The target is a probable Fe(2+)-trafficking protein from Pseudomonadota. Its site combines a proline-rich loop, a helical surface bearing polar and charged side chains, and a second short loop.

Target sequence: MSRTVFCRKHQQELEGLERPPFPGPAGEDVFNNISRQAWDEWTAHQTRLINEKRLNTMDKEARKYLTEQRTKFLSGDDYDKAEGYVPEKN

Starting nanobody (VHH): QVQLVESGGGLVQPGRSLRLSCAASGYTLRGNIVAWYRQAPGKQRELVASILNPANINYADSVKGRFTISRDNGKNTVYLQMNSLKPEDTAVYYCNVIFSDYWGQGTQVTVSS

Co-folded model of the target and the binder:
């Protein structure tokens, strides 16, 4: 039996996650207010940002950037799209 | 209850191997960047390895070629295979998602003659 949430990103009732995607208040906020669809969309976007910007997740600035982008993406506010700077492939 | 439980640590001689496990309960690791950290006495916690998926893995320079991070989403678990262990690898090892302030107890790894 799947649960439904009113997805803040998509503004409609959609299937929610079965568990919070990480601990703490931010994870509970996602669990209660973000659909599985929106979370999977974020996951795909995160992968694109990492690949296109060649982010190294060992870098503190890369981790900070990704955390900020997650918050913006899921809140429905402005976020960097994958059309930002993309290093030329060598 | 939301928990990360690290296990697999121990006392080993230099040159030996250990495999650490990190099991999450009460939340899913799916879609998260998960990392192993370590903290030696008197030092700051440092990031050792991170994984989003098999194509997005990163390591600290000090462990490249010796440590391998992997994940099994079916078991909601992340692993750290540590080969060619050195005394400077001695530390408490923790796993976490990269933006969480919630930490487990960690697992002690001691590399000594």
């Amino acid at each position: 039996m799947s649960r439904t949430v009113f997805c803040r990103k998509h503004q409609q009732e959609l299937e929610g996650l079965e568990r919070p995607p990480f601990p703490g208040p931010a994870g509970e906020d996602v669990f209660n207010n973000i659909s599985r669809q929106a979370w999977d969309e974020w996951t795909a976007h995160q992968t694109r940002l990492i690949n296109e910007k060649r982010l190294n997740t060992m870098d503190k600035e890369a981790r900070k950037y990704l955390t900020e982008q997650r918050t913006k993406f899921l809140s429905g506010d402005d976020y960097d799209k994958a059309e930002g700077y993309v290093p030329e492939k060598n | 209850q939301v928990q990360l439980v690290e296990s697999g640590g121990g006392l080993v001689q230099p040159g030996r191997s250990l495999r650490l496990s990190c099991a999450a309960s009460g939340y899913t690791l799916r879609g998260n960047i998960v990392a192993w950290y370590r903290q030696a006495p008197g030092k700051q916690r440092e990031l050792v390895a991170s994984i989003l998926n098999p194509a997005n893995i990163n390591y600290a320079d000090s462990v490249k070629g010796r440590f391998t991070i992997s994940r099994d989403n079916g078991k909601n678990t992340v692993y750290l295979q540590m080969n060619s262990l050195k005394p400077e690898d001695t530390a408490v090892y923790y796993c976490n998602v990269i933006f969480s302030d919630y930490w487990g107890q960690g697992t002690q790894v001691t590399v000594s003659s």

All structures and binding outcomes described here were predicted by computation, not measured. Numbering is sequential along each chain, and residues belong to the nanobody unless marked as the target's. At the start, CDR1 and CDR3 flanked the target's P20–P23 loop, CDR2 met target N56–M58, and CDR3 also reached target R63 and R70.

The first candidate combined Y27I in CDR1 with S100A in CDR3 and was predicted to be a wash. Y27 had covered target P20, F22 and P23, whereas the smaller isoleucine reached only F22. Alanine lay against target P23 as serine had. Neither the ring nor the serine hydroxyl seemed essential in this setting, and the starting design was kept.

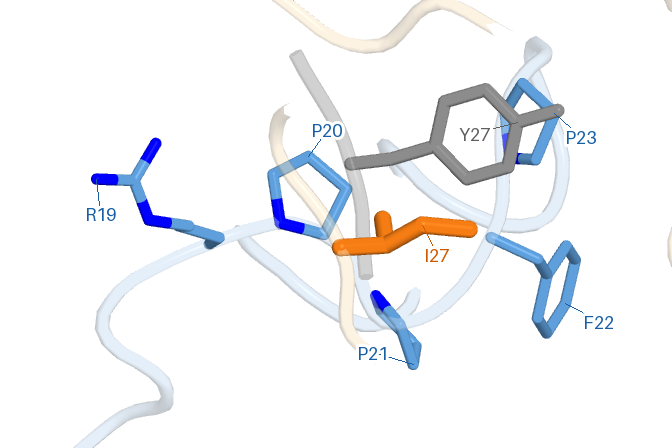
Y27I is shown beside target R19–P23, with the old side chain gray, the new one orange and target residues blue. Here and below, any dashes link polar atoms that lie close in one sampled model; the text follows the consensus of the predictions, so the two can differ.

Predicted affinity after N56S and Y59R, both in CDR2, stood level with that of the starting design. The shorter serine gave up a hydrogen bond to target N51, while arginine, like tyrosine, only grazed target M58. That hydrogen bond may have been worth little, as is common when water can replace a partner.

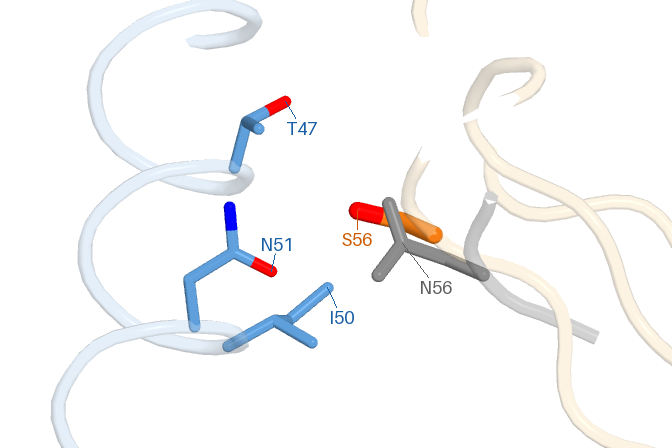
N56S is shown with target T47, I50 and N51.

With Y59F and Y102F, the modelled hold on the target was neither firmer nor looser. Each change removed a hydroxyl and kept a ring. Position 59 stayed at the fringe of target M58, and F102 in CDR3 retained target P23 while losing G24, suggesting that both hydroxyls were dispensable.

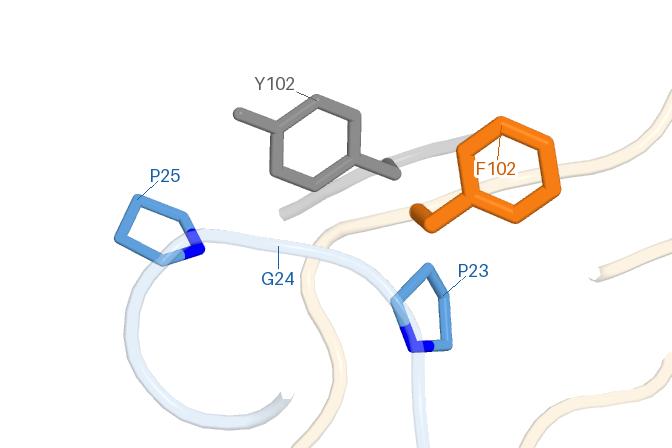
Y102F is shown with target P23, G24 and P25.

R30S in CDR1 with I57T in CDR2 tied with the starting design on predicted binding. R30 had formed a salt bridge with target D40 and a backbone hydrogen bond to target W39, but also sat near the positive target R36. Serine merely brushed W39, so an attraction and a repulsion may have been removed together. Neither residue at 57 made lasting contact.

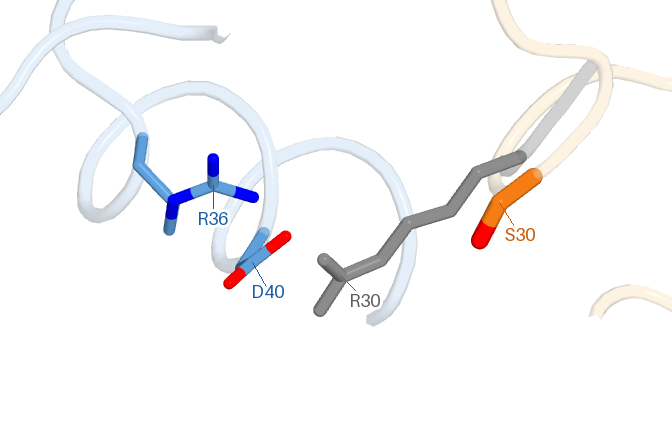
R30S is shown with target R36 and D40.

Y27M with Y102R was computed to make no real difference. Methionine did not settle on the target loop as tyrosine had, though arginine still lay against target P23. The backbone hydrogen bond between T28 and target P20 disappeared, along with both charge interactions of R30. The contacts do not explain why these losses cost so little.

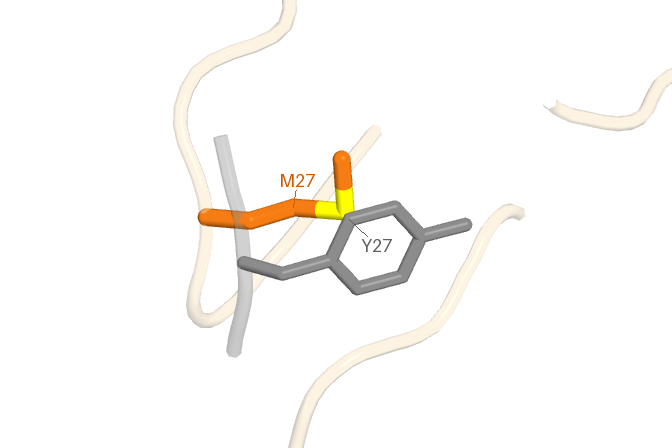
Y27M is shown with the old binder laid onto the new pose and no target residue near enough to draw.

After S50V and Y59T in CDR2, expected affinity matched that of the start, still the best design so far. Valine could not repeat the serine's hydrogen bond to target T57, I33 also lost touch with that residue, and threonine at 59 made no persistent contact. This hydrogen bond, too, appeared expendable.

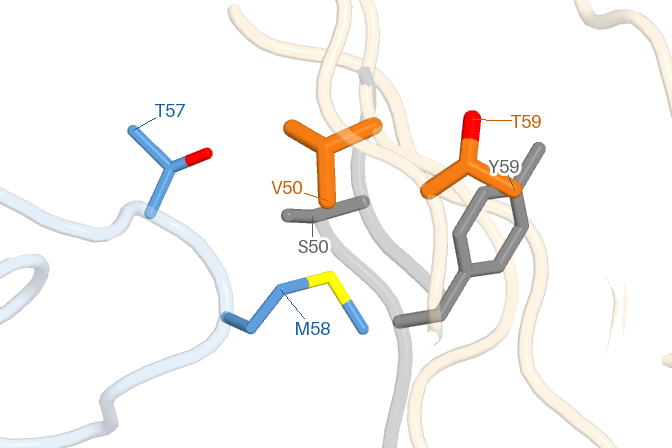
S50V and Y59T are shown with target T57 and M58.

The candidate carrying Y59L and I98E had a firmer predicted hold than the best design so far. In CDR3, I98 had rested against target R63. Glutamate instead lay along target F22, hydrogen-bonded to target Q46 and formed a salt bridge with target R70. V97 and F99 gained contacts nearby, while CDR1 lost its links to target P20 and D40.

A carboxylate is costly to remove from water, but a neighboring arginine and amide can repay that cost. Since L59 remained peripheral, E98 is the more plausible cause, although it was not tested alone. Both changes were carried forward.

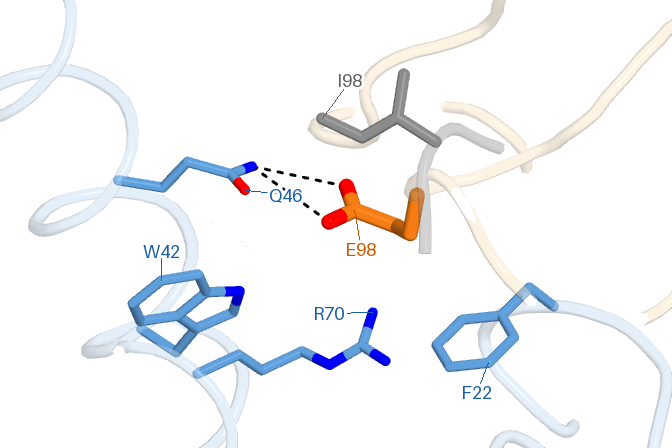
I98E is shown with target F22, W42, Q46 and R70, the old binder laid onto the new pose.

Against this new design, I33L in CDR1 with F99P in CDR3 lost on predicted binding. I33 had touched target Q46, and F99 had lain against target T57 and R63. The candidate could not be placed reliably, so its contacts are unknown. Proline removes the aromatic surface and restricts the backbone, but the altered branching of leucine could also have contributed.

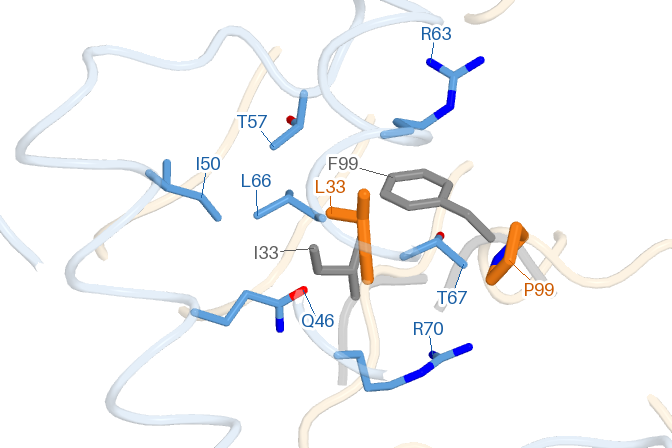
F99P and I33L are shown with target residues including Q46, T57, R63 and R70.

G31N with E98D was predicted to be neutral. In CDR1, asparagine made fuller contact with target T43 than glycine had. Aspartate, one methylene shorter than glutamate, kept target F22 but lost the bonds to target Q46 and R70. Either the changes offset each other or those bonds mattered less than the negative charge itself. Neither change was kept.

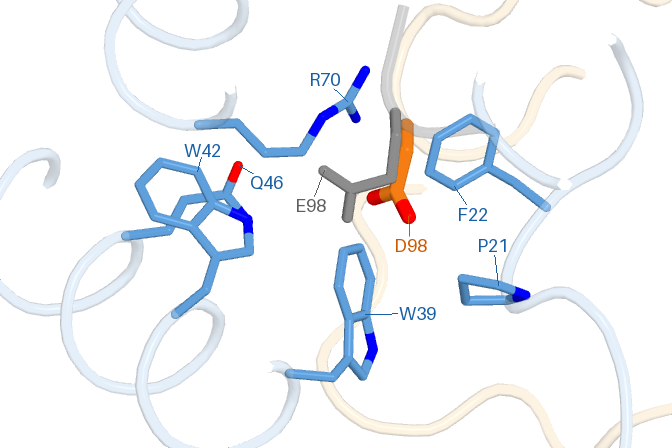
E98D is shown with target residues including F22, Q46 and R70.

Computed affinity after Y27S and Y102W stood above that of the best design so far. Serine exchanged the ring's contacts with target P21–P23 for a hydrogen bond to the backbone of target P20. Tryptophan offered a broader ring to the same target P23 and G24, and framework V2 gained target F22. Either change could account for the gain, and both were adopted.

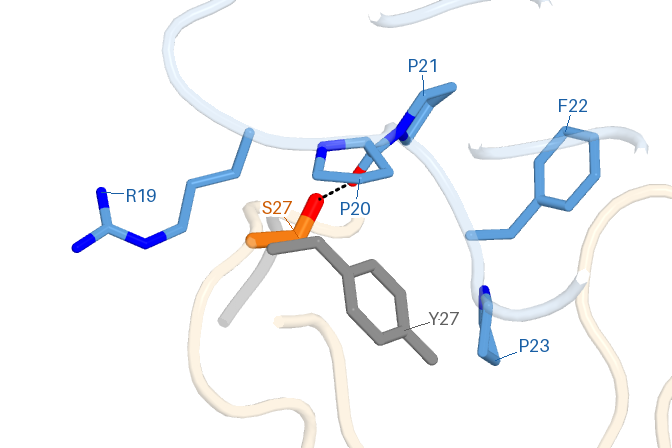
Y27S is shown with target R19–P23.

S100V with W102F, both in CDR3, left the modelled hold about as firm as before. Valine met target F22 as serine had, and phenylalanine kept target P23 but not G24. The target loop seemed to accept side chains of several sizes here, and the candidate was set aside.

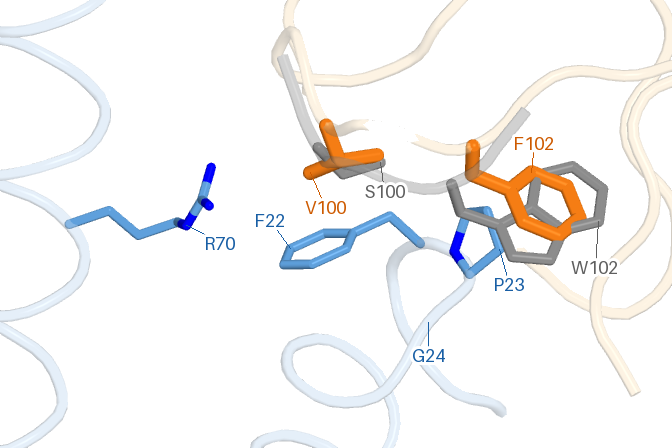
S100V and W102F are shown with target F22, P23, G24 and R70.

N32S in CDR1 with L52R in CDR2 lost heavily on predicted binding. N32 had hydrogen-bonded to target W39 and the backbone of target P21, and L52 had rested on target T47. No dependable pose emerged for the candidate. Shortening the asparagine might have broken its bonds, or a long, charged arginine might have fitted poorly against the helix.

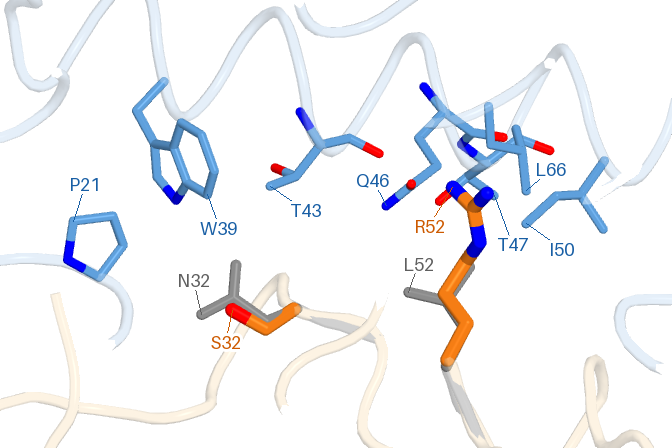
L52R and N32S are shown near target P21, W39 and T47, the variant laid onto the earlier design's pose.

S27Y with N58D was predicted to be an improvement. The restored tyrosine leaned on target P20 in place of the serine's hydrogen bond. R30 regained its bonds to target W39 and D40, while V2 lost target F22 and P23. In CDR2, aspartate kept the asparagine's contacts with target N56 and M58 and its hydrogen bonds to target T57, but lost the bond to target N56. A charged acceptor may have strengthened the remaining bonds, though the pair left the credit uncertain. Both changes were carried forward.

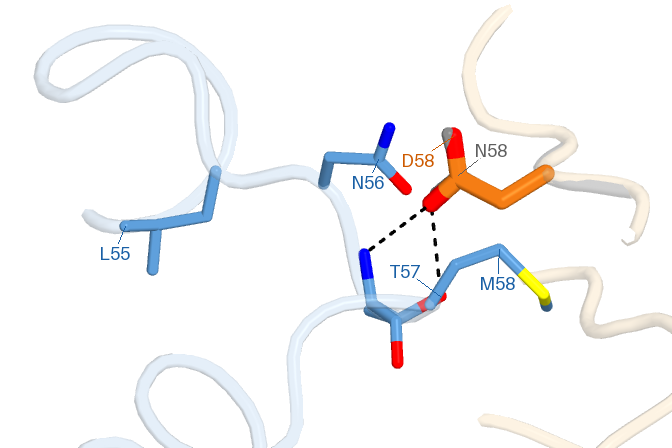
N58D is shown with target L55, N56, T57 and M58.

After F99W and W102Y, expected affinity rose above that of the best design so far. W99 met the same target T57 and R63 as phenylalanine, perhaps covering more of them, and an indole is generally a good partner for arginine. Y102 kept target P23 but not G24. Elsewhere, G31 gained a backbone hydrogen bond to target T43, and S100 reached target P23. The two changes were adopted together.

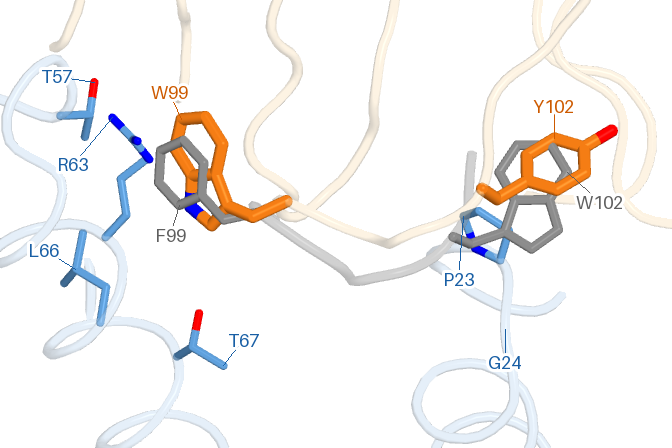
F99W and W102Y are shown with target residues including P23, G24, T57 and R63.

With D58N and S100I, the predicted hold was far looser than that of the best design so far. Asparagine kept a hydrogen bond to target T57 but lost the one to its backbone, while isoleucine added target F22 to the contact with P23. Because N58 had made that backbone bond in an earlier design, the lost charge may have mattered more than the bond alone.

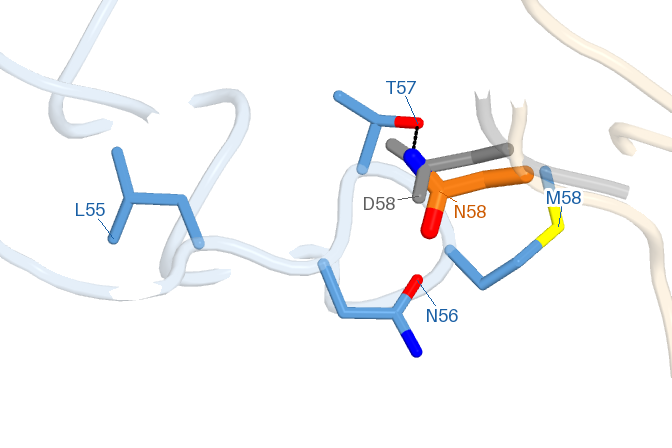
D58N is shown with target L55–M58.

Y27S with D58N lost by a wide margin on computed binding. N58 again lacked the bond to the target T57 backbone, and it also drew away from target N56. S27 traded target F22 and P23 for a bond to the P20 backbone. T28, R30 and G31 all lost backbone hydrogen bonds, which new contacts from E98 apparently did not make up for.

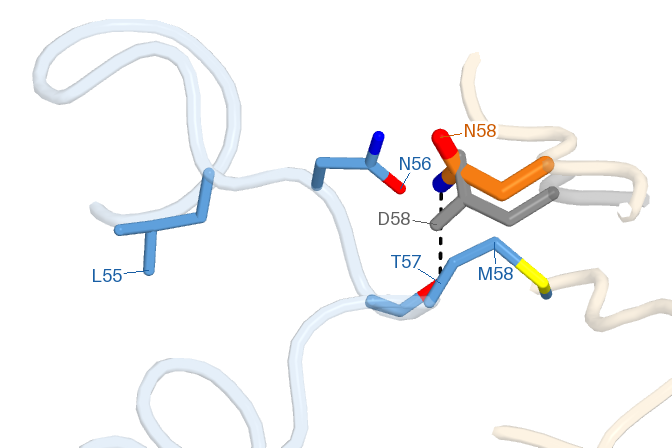
D58N is shown beside the target loop of L55, N56, T57 and M58.

Y27S with S100I was predicted to be a setback. Serine bonded to the backbone of target P20 and P21, and isoleucine touched target F22, but neither position still covered target P23. The loss was smaller than in the two candidates containing D58N, which points to a role for D58. Y27S had earlier been part of a gain alongside W102, so its effect may depend on its neighbors.

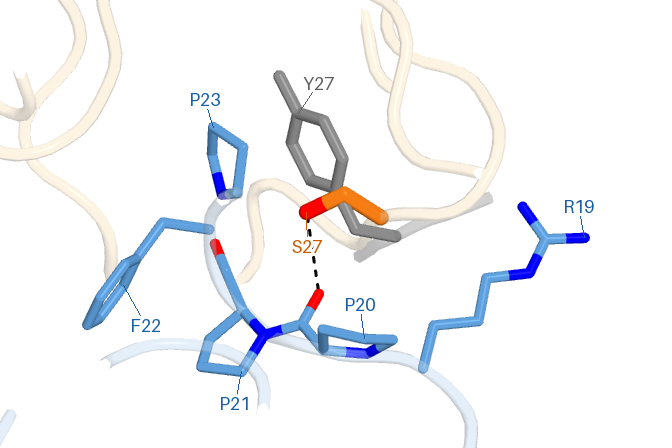
Y27S is shown beside target R19, P20, P21, F22 and P23.

Modelled affinity after N32S and S100L stood level with that of the best design so far, which was retained. Serine preserved the hydrogen bond to the target P21 backbone, and leucine touched target F22 as well as P23. N53 gained a bond to target T47 as G31 lost its bond to target T43. This tolerance of N32S makes L52R the likelier cause of their earlier joint loss.

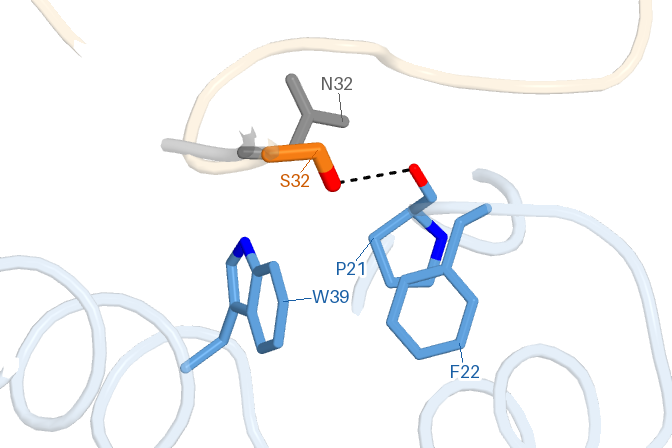
N32S is shown with target P21, F22 and W39.

The best design overall was the one produced by F99W and W102Y. It differed from the start by N58D, Y59L, I98E and F99W, since positions 27 and 102 had returned to tyrosine. It was predicted to bind far better than the start, with moderate confidence in the modelled interface.

Final sequence: QVQLVESGGGLVQPGRSLRLSCAASGYTLRGNIVAWYRQAPGKQRELVASILNPANIDLADSVKGRFTISRDNGKNTVYLQMNSLKPEDTAVYYCNVEWSDYWGQGTQVTVSS

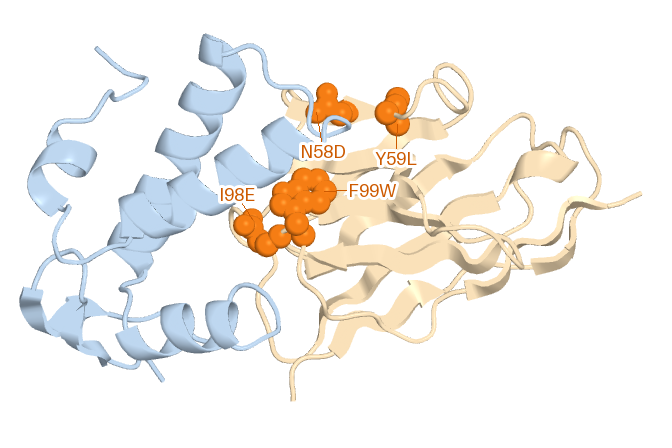
The final complex is shown with the target pale blue, the binder pale orange and the side chains that differ from the start as orange spheres.

For this target, the predictions favor aspartate at 58, hydrogen-bonded to target T57, and an acidic residue at 98, where glutamate reaches target R70. They also favor a large aromatic ring at 99 against target T57 and R63. Rings at 27 and 102 suit the target's F22 and P23, although other side chains served in some settings, and CDR1 adds hydrogen bonds to that loop's backbone. Positions 50, 56, 57 and 59 appear tolerant.

The predictions argue against returning 58 to asparagine, placing arginine at 52, or combining proline at 99 with leucine at 33, and candidates with more hydrophobic bulk at 100 showed no gain. Because every change was made in a pair, each of these preferences remains an inference.